The target is sulfite reductase from Desulfobacter sp., or possibly one domain of it: MPEVEFGGESFTVDEDGFIDSYDNWSDNWVNHVKGVEGIEELTDEHRLVIKILQEYYEKNGIAPMVRVLCKVTGFKLKHIYELFPSGPGKGACKMAGLPKPTGCV

We start from this 78-residue minibinder: SEEARMKADYRELHRMLKDLHADMKKNGGKLSPMMKMMFGMLTARFESLLAKYPEYDDSPESMAVMLIIEDIEDENNQ

The predicted pose of the binder on its target:
Amino acid sequence: MPEVEFGGESFTVDEDGFIDSYDNWSDNWVNHVKGVEGIEELTDEHRLVIKILQEYYEKNGIAPMVRVLCKVTGFKLKHIYELFPSGPGKGACKMAGLPKPTGCV
Amino acid sequence: SEEARMKADYRELHRMLKDLHADMKKNGGKLSPMMKMMFGMLTARFESLLAKYPEYDDSPESMAVMLIIEDIEDENNQ
Repeated sequence: MPEVEFGGESFTVDEDGFIDSYDNWSDNWVNHVKGVEGIEELTDEHRLVIKILQEYYEKNGIAPMVRVLCKVTGFKLKHIYELFPSGPGKGACKMAGLPKPTGCV
Repeated sequence: SEEARMKADYRELHRMLKDLHADMKKNGGKLSPMMKMMFGMLTARFESLLAKYPEYDDSPESMAVMLIIEDIEDENNQ
């Protein structure tokens, strides 16, 4: 199984770089994904997206639909792509420690 | 296959929205009353496709449709 190390912490990831368990999520994971995405600085807008994703996932066991994420954050999809270049799934969900999107459940 | 049907449905909708967007640009960047009616029909169809293919709401195809809808709305409000 592939592993990634950042900040002295080791993470098991899948073939697409998603963390193997949400419970292993940490600030080091966020900074690892920040580097992979080429994000210069994490802003309060990035943190809002992450918070909403995590809260929804903790309540429902799945990631929110993209449309729901946009509605709750108040951000347009194009703005989410500005924040996370790989988009809401491969960018934001990955940074939030959510499982790889397989589509809506 | 369901994935093939999903891609075909979203790509057709995307093409229709691109055509409407081009017509909007020819109309000085504004939606005429007829264009607004068509836009409403196309956005309703998008909602229908989201319901028909709930597991594909994060697909590149559905996101392309959502992005062009956003563009049309933003430009009409300028």

The site on the target combines nonpolar residues (M65, V66, L77, Y81, P88), positive charges (R67, K76, K78) and a loop running from P101 to V105. The binder meets it with helix 2, helix 3 and the loop between them. Every structure and binding effect we discuss is a model prediction, with no experiment behind it. Each step makes substitutions in the best design so far, which we call the template.

## Step 1: Positions 57, 63 and 74

We begin with D57→H/M63→I/D74→W. Binder loop residue D57 hydrogen-bonds to the backbone of target V66. On helix 3, M63 rests against target L77, Y81 and P88, while D74 forms salt bridges with target K76 and K78.

Predicted affinity decreases sharply, and the model cannot place the binder reliably. Losing two acidic contacts may be responsible, though we cannot separate the three substitutions.

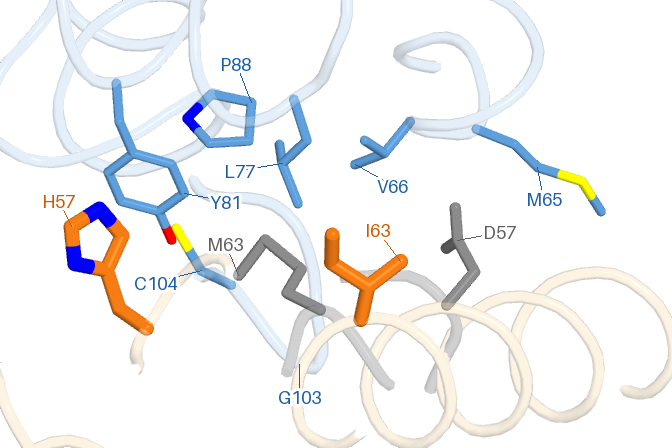
M63→I and D57→H near target M65, V66, L77, Y81 and P88, with old side chains gray, new ones orange and target residues blue. The close-ups each come from a single predicted structure, whose polar contacts are dashed; only those that persist from model to model count as bonds in the text.

## Step 2: Two methionines

Next comes L67→M/D74→M. Binder L67, on helix 3, lies against target L77, K78 and Y81, and D74 pairs with the two target lysines.

The calculation disfavors this variant, and its binding mode is uncertain. Methionine keeps position 67 nonpolar but cannot form salt bridges at 74, which seems the likelier cost.

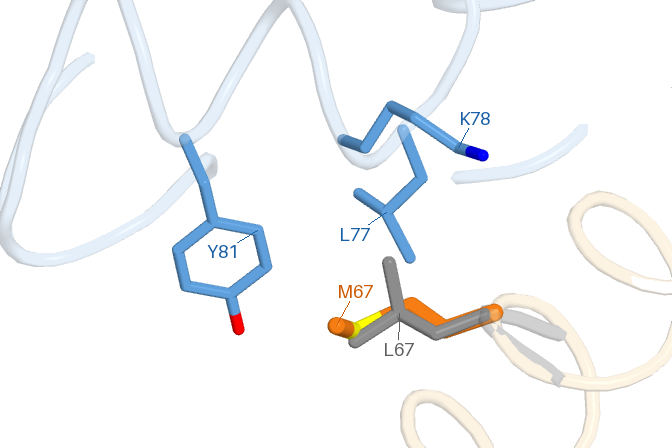
L67→M, laid onto the earlier pose, beside target L77, K78 and Y81.

## Step 3: Two valines

Now consider E55→V/E70→V. Binder loop residue E55 touches target G103, and E70, on helix 3, hydrogen-bonds to the backbone of target L77 and K78.

The modelled interface deteriorates badly, leaving no dependable pose. Those target residues begin a helix, where exposed backbone NH groups suit a carboxylate. A valine side chain cannot accept their hydrogen bonds, which may explain the loss.

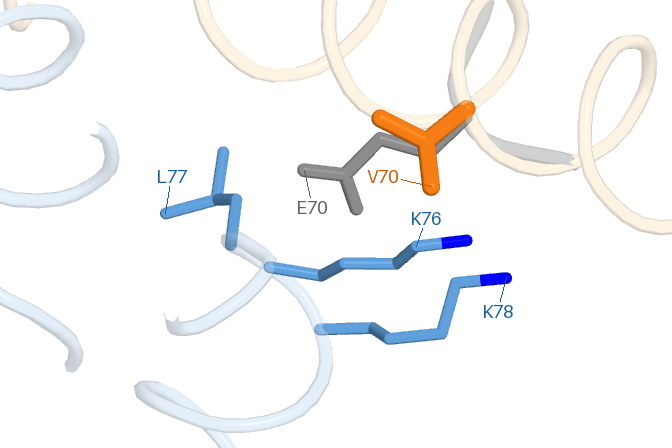
E70→V, overlaid on the earlier pose, with target K76, L77 and K78.

## Step 4: Positions 55, 67 and 71

In E55→W/L67→N/D71→N, we replace the binder's contact with target G103, its leucine against target L77 and Y81, and a helix 3 aspartate paired with target K78.

By the model, this variant is far less likely to bind, and its placement is unresolved. Plausibly, one asparagine is too polar for the hydrophobic patch and the other lacks the charge that K78 attracts.

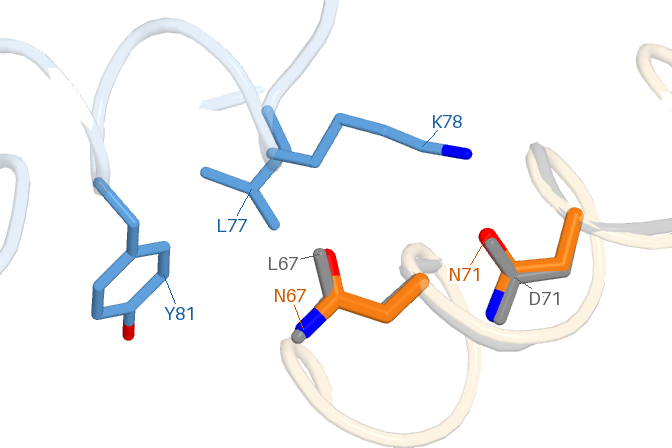
L67→N and D71→N, superimposed on the earlier pose, near target L77, K78 and Y81.

## Step 5: A shorter acid

E70→D keeps the charge but removes one methylene from the binder side chain that reaches the backbone of target L77 and K78.

Predicted affinity is lower, with no trustworthy pose. Since this substitution comes alone, we can infer that charge is not enough here: the carboxylate probably needs glutamate's reach.

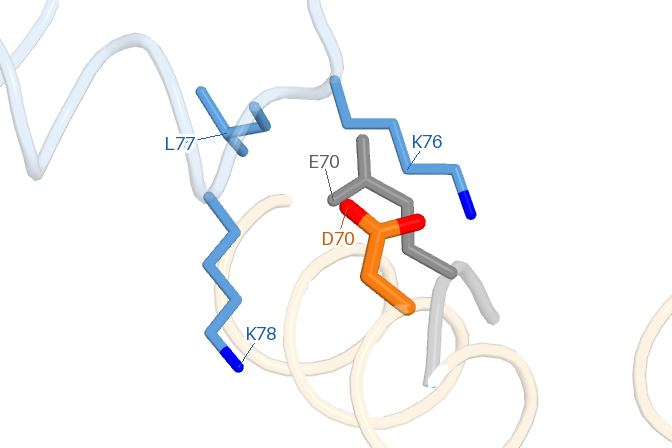
E70→D beside target K76, L77 and K78.

## Step 6: Serine in the loop

D58→S changes a binder loop residue that sits against target P101.

The modelled interface improves, and this becomes the template. Serine only grazes target V66, P101, G103 and C104, but binder E55 gains contact with target T102, and binder M66 with target V66. Perhaps a charge is costly in this largely nonpolar spot, and removing it lets the neighbors settle.

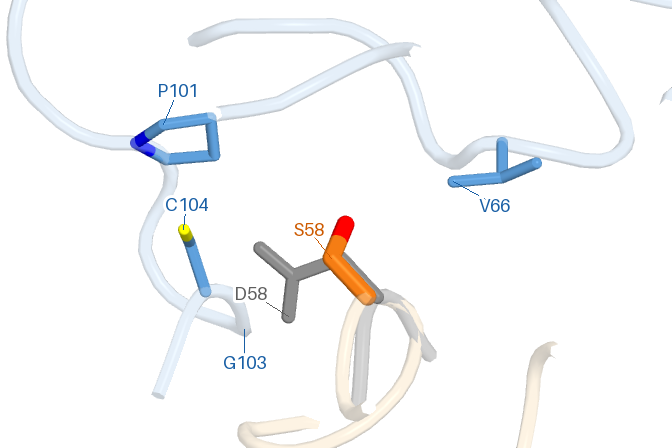
D58→S among target V66, P101, G103 and C104.

## Step 7: Positions 55, 56 and 70

We try E55→K/Y56→R/E70→Q. Binder E55 now touches target T102 and shares a backbone hydrogen bond with G103, which binder Y56 just brushes. E70 still holds the backbone of target L77 and K78.

Predicted affinity falls steeply, and no convincing complex emerges. All three substitutions make the binder more positive, probably a poor match for this basic site. Glutamine is also a weaker hydrogen-bond acceptor than glutamate.

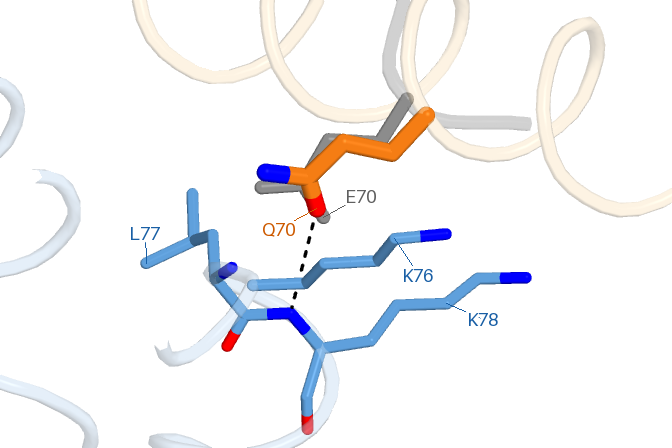
E70→Q next to target K76, L77 and K78.

## Step 8: Positions 46 and 58

F46→L/S58→Q alters two lightly engaged binder residues: F46, on helix 2, skims target R67, and S58 skims target V66 and the P101 loop.

The calculation favors the pair, so we carry both forward. L46 remains marginal, while Q58 lies against target V66 and P101 and hydrogen-bonds to the backbone of G89. Binder M66 loses touch with target C70. Glutamine's reach is an attractive explanation, although L46 may contribute.

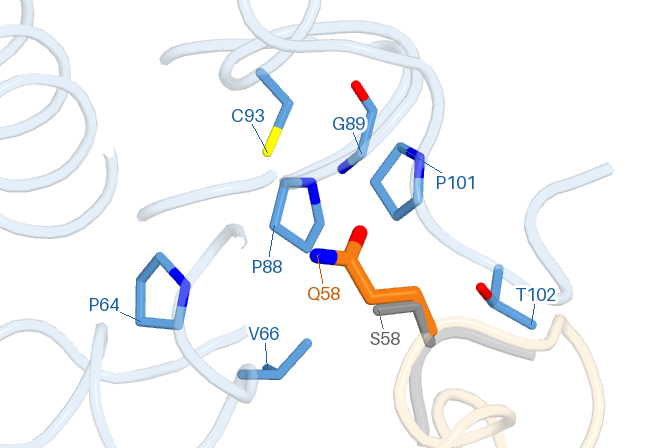
S58→Q with target V66, P88, G89 and P101 among its surroundings.

## Step 9: Positions 57, 58 and 60

D57→H/Q58→N/P60→K replaces the binder residues bonded to the backbone of target V66 and G89, plus a helix 3 proline resting on target V105.

Predicted affinity decreases. H57 still touches target M65, and N58 still touches V66 and P101, but both hydrogen bonds disappear, and K60 scarcely reaches V105. Histidine presumably cannot mimic the carboxylate, and asparagine seems too short for G89.

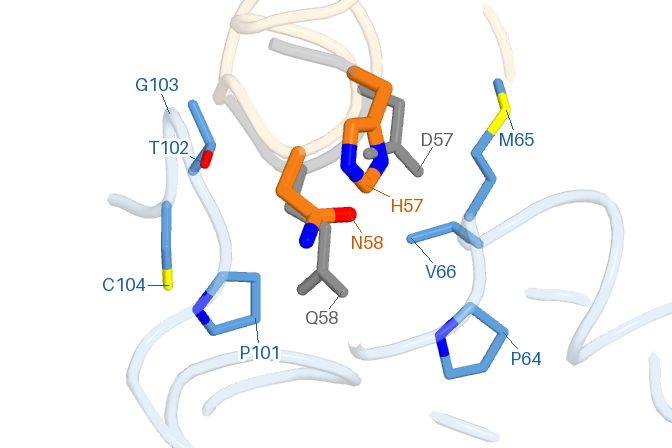
Q58→N and D57→H near target M65, V66 and P101.

## Step 10: Two tryptophans

With E70→W/D74→W, large aromatic rings replace the binder acids that engage the backbone of target L77 and K78 and the charges of K76 and K78.

The model finds binding much less likely and offers no reliable arrangement. Extra bulk apparently cannot stand in for these polar contacts, and it may crowd the site.

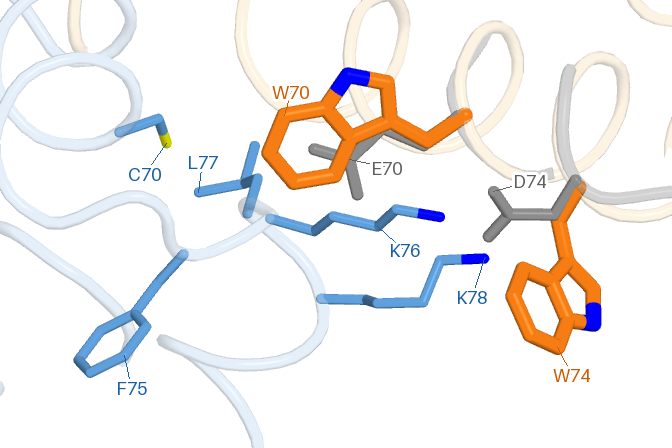
E70→W and D74→W, laid onto the earlier pose, beside target K76, L77 and K78.

## Step 11: Position 35

M35→Q changes a residue on binder helix 2 that has no consistent contact with the target.

Predicted affinity is essentially unchanged, and we keep the template. Glutamine makes no lasting contact either, so this position probably lies outside the interface.

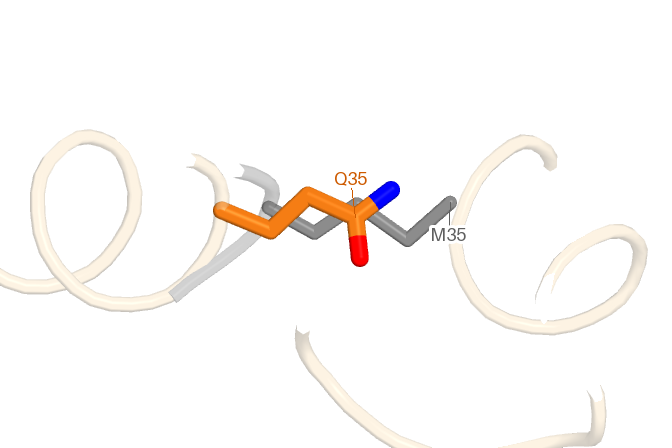
M35→Q, with no target residue close enough to be drawn.

## Step 12: Position 66

M66→L swaps one hydrophobic side chain for another on binder helix 3, against target V66, R67 and L77.

The modelled interface deteriorates. Leucine touches the same three residues, so the contacts alone do not explain this. The flexible, unbranched methionine may simply fit better.

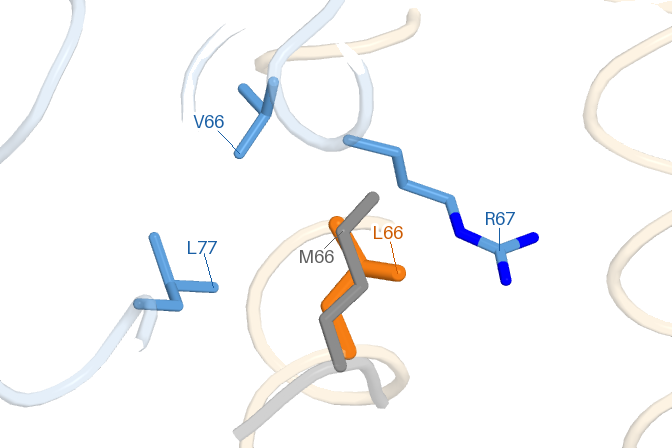
M66→L against target V66, R67 and L77.

## Step 13: Positions 58 and 63

Now we make Q58→A/M63→L. Binder Q58 touches target V66 and P101 and bonds to G89, while M63 sits against target V66, L77 and P88.

Predicted affinity increases, and both substitutions enter the template. L63 keeps the same partners, A58 retains only target P101, and binder Y56 gains target T102. Leucine may fit snugly enough to offset the lost hydrogen bond, but neither substitution is tested alone.

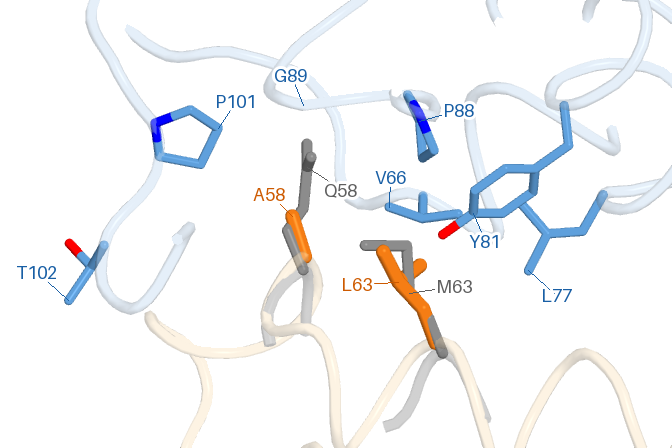
Q58→A and M63→L near target V66, L77, P88, G89 and P101.

## Step 14: Positions 50, 55 and 63

Here we have L50→R/E55→Y/L63→W. Binder L50, on helix 2, lies against target M65 and R67. E55 touches target T102, and L63 meets target V66, L77 and P88.

The calculation strongly disfavors this combination. R50 puts a positive charge beside target R67, and Y55 only brushes the target loop. W63 adds target G89 and binder E3 reaches V105, but binder D57 loses its hydrogen bond and Y56 its loop contacts. Repulsion and a bulky ring may together shift the binder.

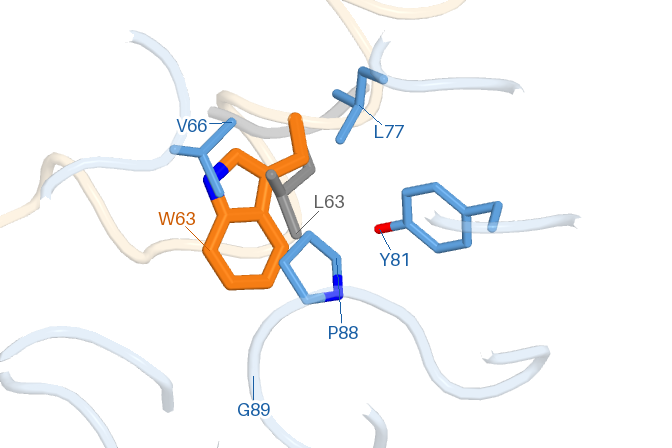
L63→W among target V66, L77, Y81, P88 and G89.

## Step 15: Two aspartates

D57→W/D74→N replaces the binder's link to the backbone of target V66 and its partner for target K76 and K78.

Predicted affinity is much lower, and the pose is in doubt. Tryptophan cannot accept the hydrogen bond, and asparagine keeps aspartate's shape without its charge. Either could account for the drop.

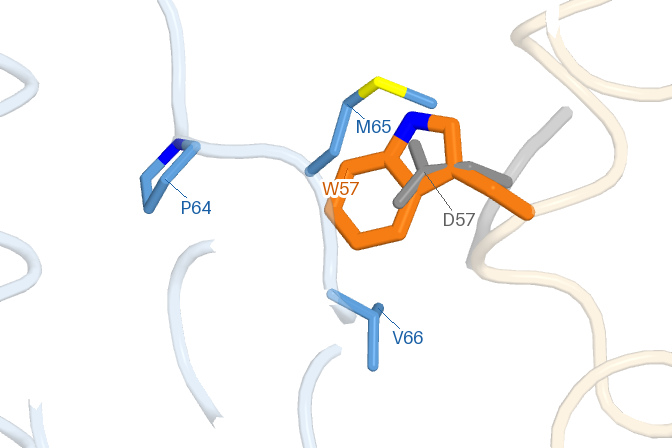
D57→W, overlaid on the earlier pose, near target P64, M65 and V66.

## Step 16: Positions 47, 59 and 60

In E47→D/S59→L/P60→N, we change a binder helix 2 glutamate paired with target R67, a loop serine grazing target T102 and G103, and the proline on target V105.

The modelled interface deteriorates markedly. D47 keeps the salt bridge, L59 makes no regular contact, and N60 moves to target M65 and V66, bonding to the V66 backbone. Binder L63 loses target L77. Removing proline may disturb the start of helix 3, at a cost the new bond cannot repay.

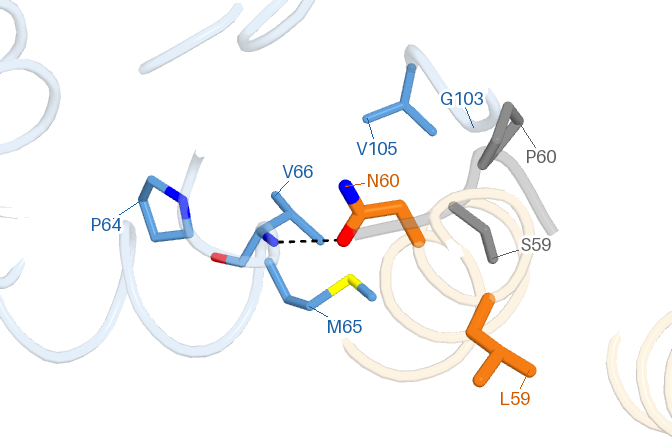
P60→N and S59→L, with the old binder laid onto the new pose, near target M65, V66, G103 and V105.

## Step 17: Histidine at 74

D74→H changes only the binder aspartate that bridges target K76 and K78.

By the model, binding becomes less likely. Histidine hardly touches K76, and both salt bridges are gone. This supports a need for negative charge here, consistent with every earlier replacement of D74.

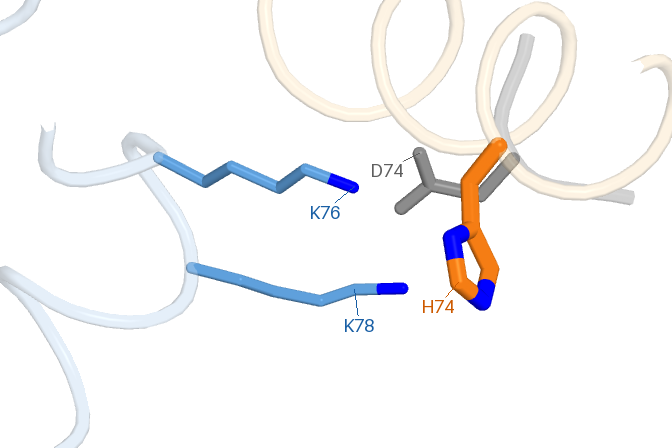
D74→H facing target K76 and K78.

## Step 18: Positions 59, 60 and 63

We turn to S59→Y/P60→Y/L63→M. Binder S59 skims target T102 and G103, P60 rests on V105, and L63 meets V66, L77 and P88.

Predicted affinity decreases. Y59 gains a backbone hydrogen bond with target G103 and contact with V105, which Y60 only grazes. M63 trades target V66 for Y81. Binder E55 bonds to G103, but it and Y56 lose T102. Proline's removal is again a suspect, as is the return to methionine.

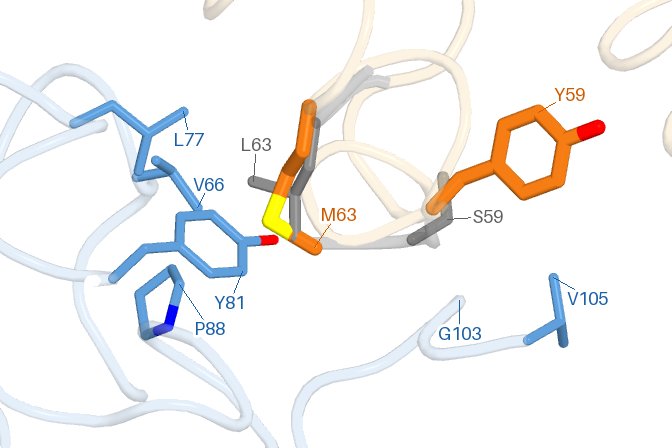
L63→M and S59→Y with target V66, L77, Y81, P88, G103 and V105.

## Step 19: Positions 14, 50 and 58

Consider H14→L/L50→E/A58→Q. Binder H14, on helix 1, has no persistent target contact. L50 lies against target M65 and R67, and A58 touches target P101.

Predicted affinity is higher, and we keep all three. L14 stays out of contact, while E50 retains target M65 and forms a salt bridge with R67. Q58 meets target V66, P88, P101 and C104 and regains the G89 hydrogen bond. Binder E55 trades target T102 for a backbone bond with G103, and Y56 loses both. The new contacts at 50 and 58 plausibly help, though we cannot divide the credit.

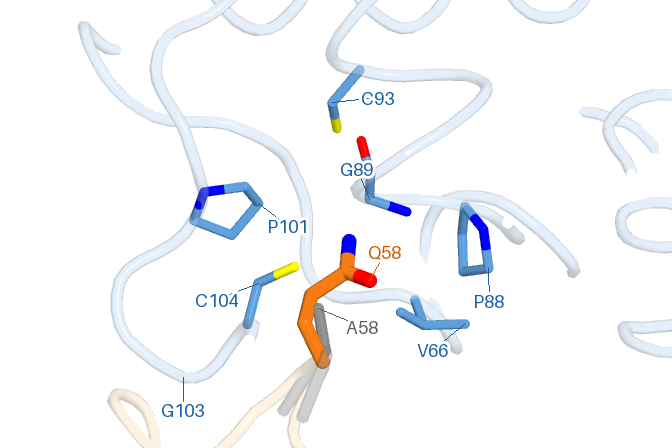
A58→Q among target V66, P88, G89, P101 and C104.

## The resulting design

The best design overall is this one: SEEARMKADYRELLRMLKDLHADMKKNGGKLSPMMKMMFGMLTARLESLEAKYPEYDQSPESLAVMLIIEDIEDENNQ

It differs from the start by H14→L/F46→L/L50→E/D58→Q/M63→L. Its predicted affinity is far higher, and its interface is modelled with confidence.

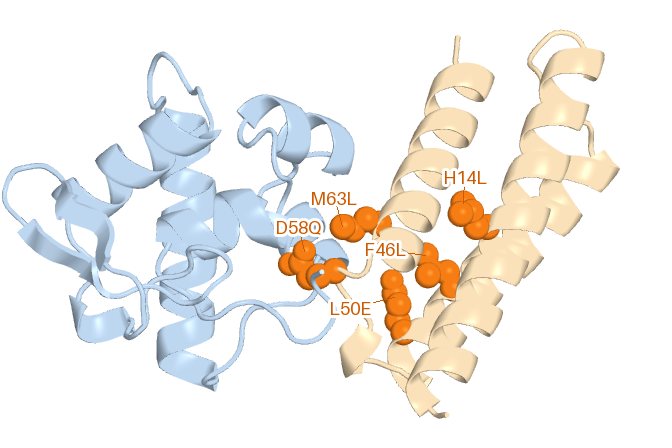
The whole final complex, with the target pale blue, the binder pale orange and the side chains that differ from the start as orange spheres.

So what does this target want? The predictions favor a nonpolar center, with binder L63, M66 and L67 covering target V66, L77 and Y81. Around it they favor acids: binder E47 and E50 for target R67, and D71 and D74 for the lysines. Binder D57 and E70 supply carboxylates to the target backbone, with glutamate's length preferred at 70. Position 58 does well uncharged, with glutamine able to reach target G89, and proline at 60 appears worth keeping.

Single substitutions argue against shortening binder E70, neutralizing D74 or putting leucine at 66. Combined ones suggest, less firmly, avoiding positive charge near the target's basic residues, polar side chains in the nonpolar center, and bulky rings at 57, 63, 70 or 74.